Substitutions in an antibody Fv against a Clostridium MIF-related tautomerase

The target was a phenylpyruvate tautomerase MIF-related protein from Clostridium, and the sequence used may be only one of its domains: MPFIKANISTSVSNEKEVAIKVGFGKAIQLIPGKTEAGLMVEIVENCTLYLAGNQDAKTAYIKVELMGDLTDENSNNITAAICELLEKELSIPQNRIYVTYESIRLWGCNGKNF

The binder was an antibody Fv, with the heavy chain written HC and the light chain LC; its starting sequences were: VH: QVQLVQSGAEVKKPGASVKVSCKASGYTFTSRFMHWVRQAPGQGLEYMGWIYPGAGVTNYAQKFQGRVTMTRDTSISTVYMEVRRLRSDDTAVYYCATEGGYDYVWGQGTLVTVSS VL: DIVMTQSPSSLSASVGDRVTITCRASQNISNFLHWYQHEPGKAPKLLIYAASTLKGGVTSRFSGSGSGTDFTLTISTLQPEDFATYYCLQVGQSPDTFGGGTKVDIK

Everything described here, structures and outcomes alike, was computed, and no binding was measured in the laboratory. Residues were numbered sequentially along each chain, not by an antibody scheme. "The baseline" denotes the best design so far, from which each new design was made.

The site on the target was largely helical. Leu30, Ala80 and Ala81 offered a nonpolar surface, as did Val18, Ala19 and Val22, and charged residues, among them Lys26, Glu84 and Lys88, lay around them. In the starting model, HC Phe33, Trp50 and Tyr52 covered Leu30, HC Arg32 paired with Glu84, and the LC approached Lys26, Gln29 and Glu36 through its third CDR loop.

The first design carried the substitution LC Asp96 to Tyr, in CDR-L3. Asp96 had formed a salt bridge with target Lys26. LC Asp96 to Tyr may render the binder much less potent at binding the target than the baseline. The variant could not be placed with confidence, so no new contacts could be read. Tyrosine carries no negative charge to pair with Lys26, which probably contributed. Asp96 was kept.

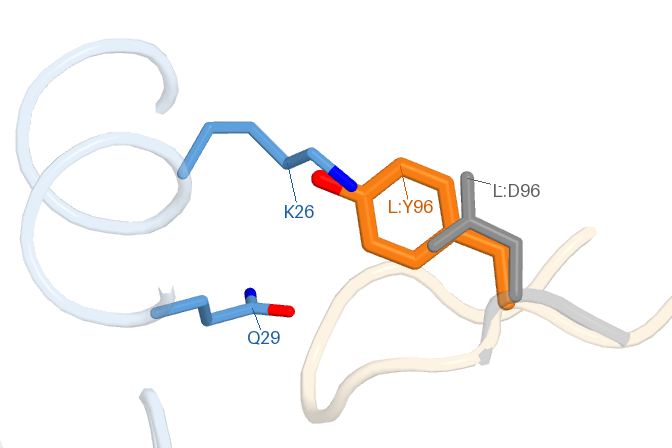
Close-up of LC Asp96 to Tyr, laid onto the earlier design's pose, with the old side chain gray, the new one orange, and target residues Lys26 and Gln29 blue. Only one of the repeated predictions is pictured each time, with dashes for its possible hydrogen bonds; the text counts only contacts that most of the models share.

The next design carried HC Tyr52 to Phe, in CDR-H2. Tyr52 had lain against target Leu30, Asn77 and Ala81, and its side chain had hydrogen-bonded to the backbone of Ala81. Were the binder to take on HC Tyr52 to Phe, the predicted result would be an improvement in binding. Phe52 kept Leu30 and Ala81 but gave up the hydrogen bond and the contact with Asn77. The less polar ring possibly suited this nonpolar surface better. Phe52 entered the baseline.

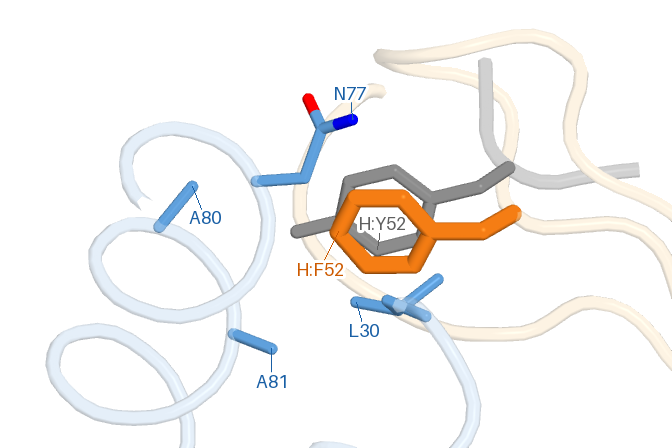
Close-up of HC Tyr52 to Phe, with target residues Leu30, Asn77, Ala80 and Ala81.

Two substitutions were then combined: HC Ser31 to Gly, in CDR-H1, and HC Phe52 to Met. Ser31 had rested on target Glu84, and Phe52 on Leu30 and Ala81. The interface with the target after the pair was plausibly about as stable as before. Gly31 made only slight contact with Ala80, Ala81 and Glu84, whereas Met52 covered Leu30, Asn77 and Ala81. Elsewhere, HC Thr28 gained a hydrogen bond to Gln94 and HC Glu99 a contact with Lys26. Methionine is also nonpolar, which may be why little changed, but the two effects could not be separated. The baseline stood.

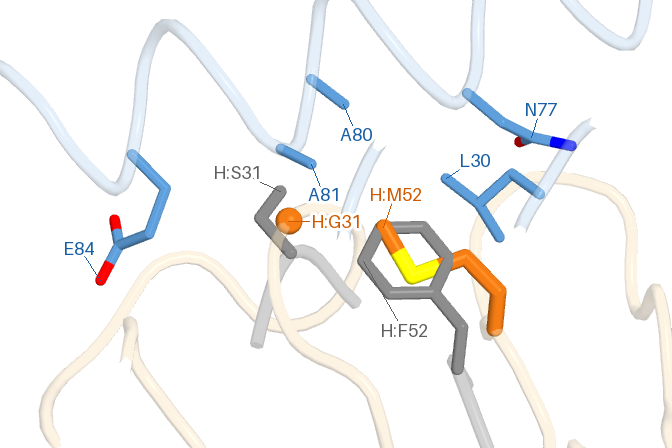
Close-up of HC Ser31 to Gly and HC Phe52 to Met, with target residues Leu30, Asn77, Ala80, Ala81 and Glu84.

HC Arg32 to Asn, in CDR-H1, followed. Arg32 had formed a salt bridge with target Glu84 and had also lain against Lys88, a residue of like charge. Flagging HC Arg32 to Asn: the design was probably looser than the baseline. Asn32 was modelled with hydrogen bonds to both Glu84 and Lys88. Being uncharged, however, it could not replace the salt bridge, and that loss presumably outweighed relief from the nearby lysine. Arg32 was retained.

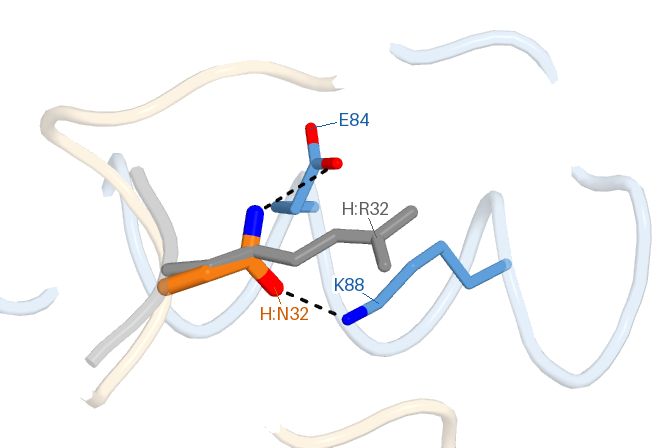
Close-up of HC Arg32 to Asn, with target residues Glu84 and Lys88.

HC Phe52 to Arg returned to the CDR-H2 position whose phenylalanine covered target Leu30 and Ala81. With HC Phe52 to Arg applied, binding to the target was presumably much reduced. Arg52 still touched both residues and even gained a salt bridge with Glu84. HC His35 and Tyr104 newly engaged Lys26, and HC Tyr102 engaged Glu15, while HC Arg32 lost its packing against Glu84. A likely reason is that a charged side chain was poorly suited to the nonpolar surface, despite the added salt bridge. Phe52 stayed.

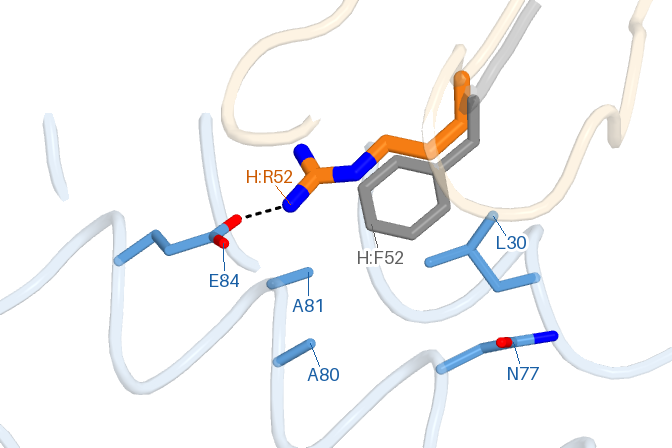
Close-up of HC Phe52 to Arg, with target residues Leu30, Asn77, Ala80, Ala81 and Glu84.

In CDR-L3, LC Ser94 to Arg replaced a small polar residue with a long, positively charged one. The Ser94 side chain had hydrogen-bonded to target Gln29, and its backbone to Glu36. Taken on its own, LC Ser94 to Arg appeared to disfavor binding strongly. No dependable placement was obtained, and so no replacement contacts. The much larger side chain may not have fitted where serine had. Ser94 was kept.

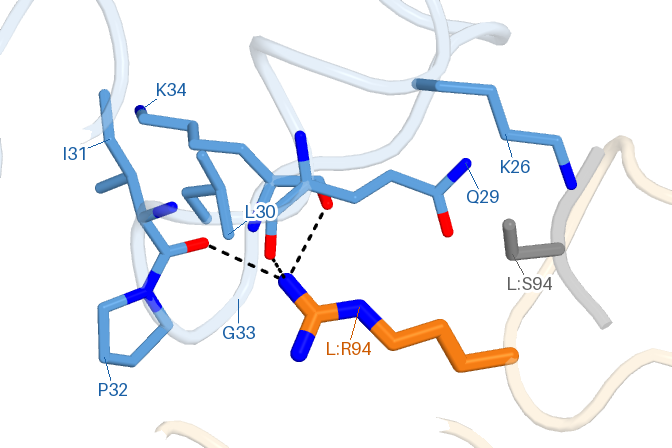
Close-up of LC Ser94 to Arg, with target residues Lys26, Gln29, Leu30, Ile31, Pro32, Gly33 and Lys34.

HC Phe33 to Leu, in CDR-H1, exchanged an aromatic ring for a smaller aliphatic side chain. Phe33 had packed against target Lys26 and Leu30. HC Phe33 to Leu may render the binder less potent at binding the target than the baseline. Leu33 made only marginal contact with the same two residues, in keeping with its smaller size. Phe33 was retained.

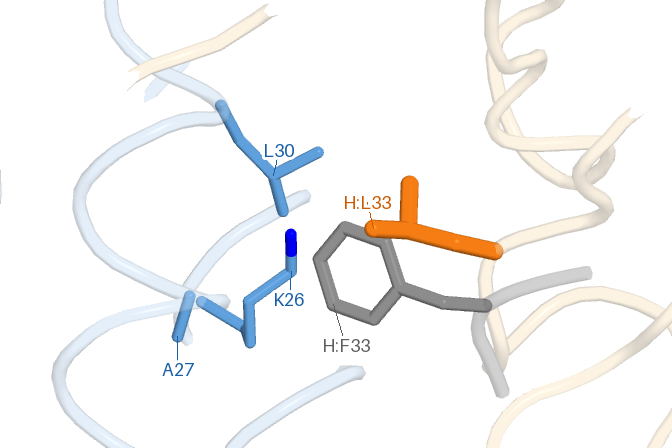
Close-up of HC Phe33 to Leu, with target residues Lys26, Ala27 and Leu30.

The following design joined LC Asn31 to Phe, in CDR-L1, with LC Val91 to Gly, in CDR-L3. Asn31 had hydrogen-bonded to target Lys21, and Val91 had lain against Val22. Were the binder to take on both substitutions, the predicted result would be an improvement in binding. Phe31 packed against Lys21, while the backbone of Gly91 hydrogen-bonded to Gln29. HC Glu99 gained contact with Lys26, and LC Phe32 lost its contact with Lys21. The new backbone hydrogen bond may have helped, but the design did not show which substitution mattered. Both entered the baseline.

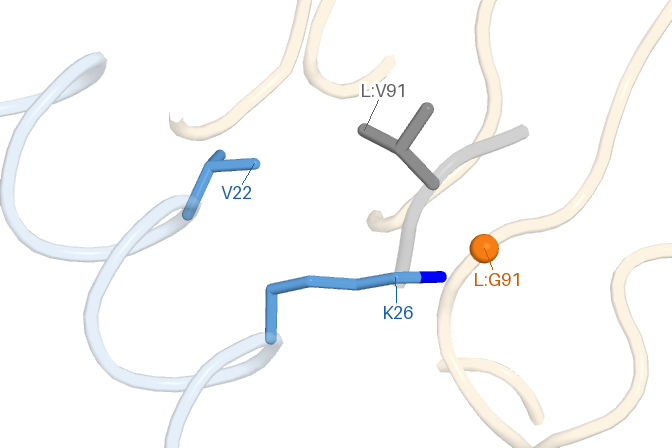
Close-up of LC Val91 to Gly, with target residues Val22 and Lys26.

LC Gly91 to Val then reversed one member of that pair while Phe31 remained. Gly91 had offered its backbone hydrogen bond to target Gln29. The interface with the target after LC Gly91 to Val was plausibly far less stable. Val91 regained Val22, but the hydrogen bond was lost and the whole pose shifted. HC Thr28 lost its hydrogen bond to Glu84, HC Phe52 lost Asn77 and Ala80, and HC Arg32 again lay close to Lys88. Beside Phe31, the bulkier valine was probably poorly accommodated. Gly91 was kept.

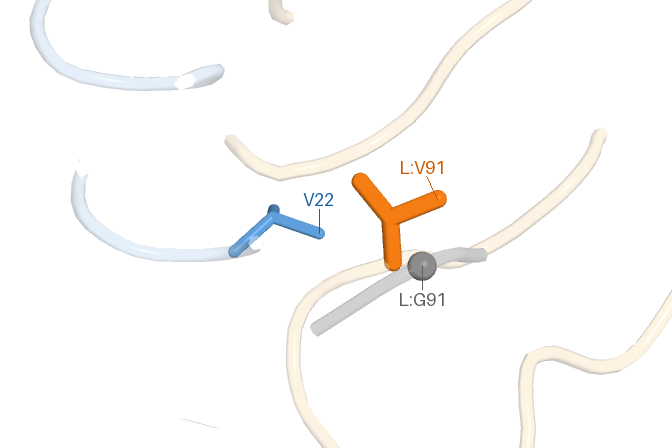
Close-up of LC Gly91 to Val, with the old binder laid onto the new pose and target residue Val22 drawn.

LC Ala50 to Ser, in CDR-L2, was a small change at a position that only grazed target Val18 and Val22. Flagging LC Ala50 to Ser: the design was probably much looser than the baseline. The model gave no trustworthy placement. Serine is more polar than alanine, which may suit two valines less well, but such slight contacts do not explain so large a loss. Ala50 was retained.

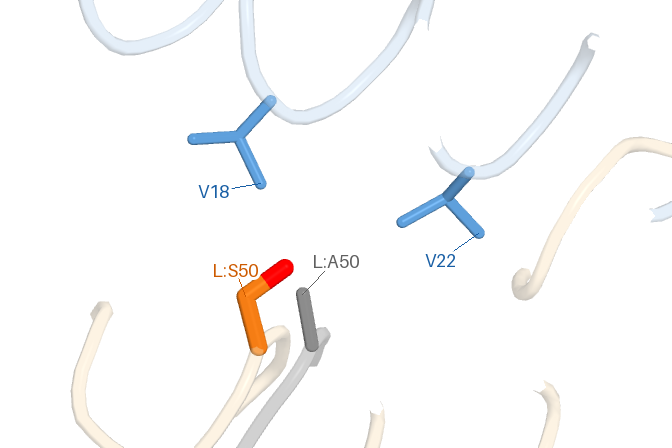
Close-up of LC Ala50 to Ser, laid onto the earlier design's pose, with target residues Val18 and Val22.

HC Phe52 to Ser tested a small polar residue in CDR-H2. By this stage Phe52 covered target Leu30, Asn77, Ala80 and Ala81. With HC Phe52 to Ser applied, binding to the target was presumably greatly reduced. The complex could not be modelled with confidence. Serine is too small and polar to replace the nonpolar cover of the ring, a probable cause. Phe52 stayed.

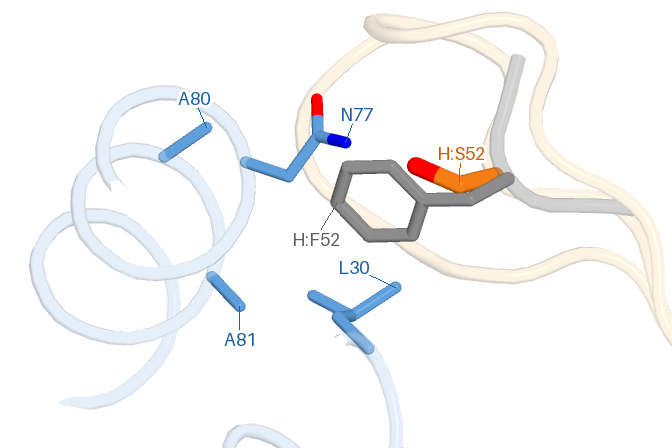
Close-up of HC Phe52 to Ser, laid onto the earlier design's pose, with target residues Leu30, Asn77, Ala80 and Ala81.

HC Phe52 to Tyr and LC Asp96 to Tyr were next made together. Phe52 still covered the same four target residues, and Asp96 still held its salt bridge with Lys26. Taken together, the pair appeared to disfavor binding strongly. Neither tyrosine could be placed reliably. Loss of the charge at LC position 96 was a plausible contributor, as that substitution had fared similarly alone, but the shares remained unresolved. Neither was adopted.

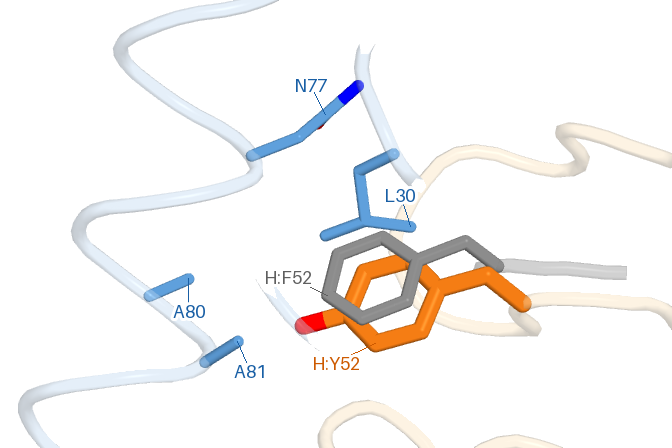
Close-up of HC Phe52 to Tyr, with target residues Leu30, Asn77, Ala80 and Ala81.

HC Glu99 to Asp, in CDR-H3, kept the negative charge but shortened the side chain. Glu99 had packed against target Lys26. HC Glu99 to Asp may render the binder much less potent at binding the target than the baseline. Asp99 held no steady contact with the target, and HC Phe52 lost Ala80. The shorter side chain may have failed to reach Lys26, though the size of the loss was not fully explained. Glu99 was kept.

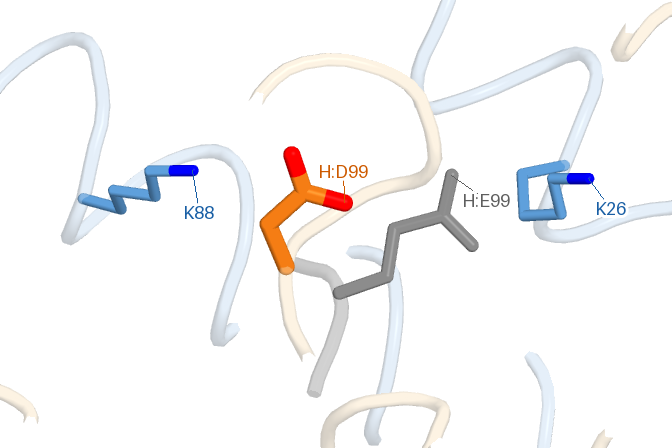
Close-up of HC Glu99 to Asp, with target residues Lys26 and Lys88.

HC Trp50 to Leu, in CDR-H2, removed a large aromatic side chain that had packed against target Leu30. Were the binder to take on HC Trp50 to Leu, the predicted result would be a marked loss of binding. Leu50 kept no steady contact with the target, probably because it is much smaller than tryptophan. Trp50 was retained.

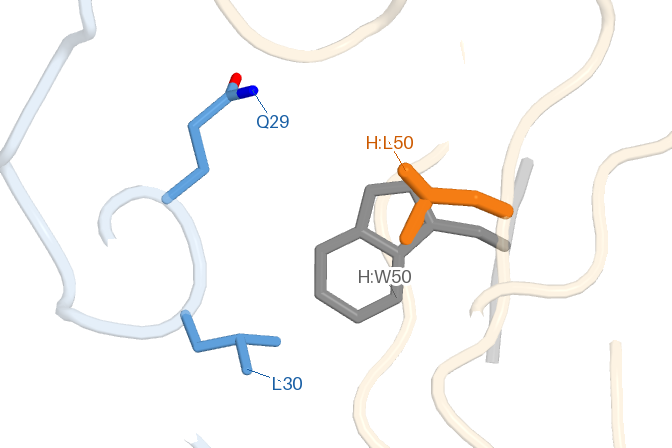
Close-up of HC Trp50 to Leu, with target residues Gln29 and Leu30.

The last design carried LC Tyr49 to Arg, at a framework position whose tyrosine had packed against target Val18. The interface with the target after LC Tyr49 to Arg was plausibly more stable. Arg49 formed salt bridges with Glu15 and Glu89 and packed against Val18 and Ala19, although Lys88 lay nearby with like charge. HC Tyr102 exchanged Ala19 for Lys26, LC Phe32 exchanged Val22 for Ala37, and LC His34 gained Val22; HC Glu99 lost Lys26. Pairing with two acidic residues probably outweighed the neighboring lysine. Arg49 entered the baseline.

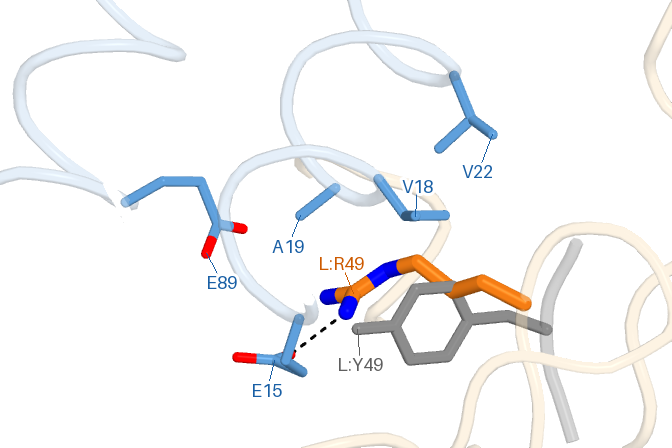
Close-up of LC Tyr49 to Arg, with target residues Glu15, Val18, Ala19, Val22 and Glu89.

This last baseline was the best design overall, predicted to be far better than the start, and it combined HC Tyr52 to Phe with LC Asn31 to Phe, Val91 to Gly and Tyr49 to Arg: VH: QVQLVQSGAEVKKPGASVKVSCKASGYTFTSRFMHWVRQAPGQGLEYMGWIFPGAGVTNYAQKFQGRVTMTRDTSISTVYMEVRRLRSDDTAVYYCATEGGYDYVWGQGTLVTVSS VL: DIVMTQSPSSLSASVGDRVTITCRASQNISFFLHWYQHEPGKAPKLLIRAASTLKGGVTSRFSGSGSGTDFTLTISTLQPEDFATYYCLQGGQSPDTFGGGTKVDIK

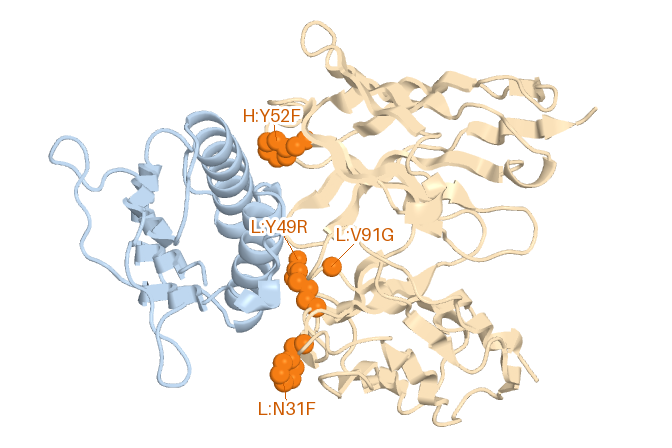
The whole final complex, with the target pale blue, the binder pale orange, and the side chains that differ from the start shown as orange spheres.

Taken together, the predictions favored a binder that covers the nonpolar helical surface and matches the charges around it. Around Leu30, they favored large aromatic residues at HC positions 33 and 50 and a nonpolar one at HC position 52. There phenylalanine was preferred to tyrosine, methionine was tolerated alongside a second change, and serine and arginine were strongly disfavored. Opposite Glu84, a positive charge at HC position 32 was favored; opposite Lys26, a negative one at LC position 96. Arginine at LC position 49 suited Glu15 and Glu89.

At LC position 91, glycine was clearly preferred once Phe31 was present; the separate value of Phe31 remained unknown. Small residues were favored at LC positions 50 and 94, the latter beside Gln29. Glutamate was preferred to aspartate at HC position 99, but its contact with Lys26 was absent from the final model, so the reason stayed uncertain. What the predictions advised against was polar or charged replacement of the nonpolar cover, even where it gained a salt bridge, and loss of the charges that pair with Glu84 and Lys26.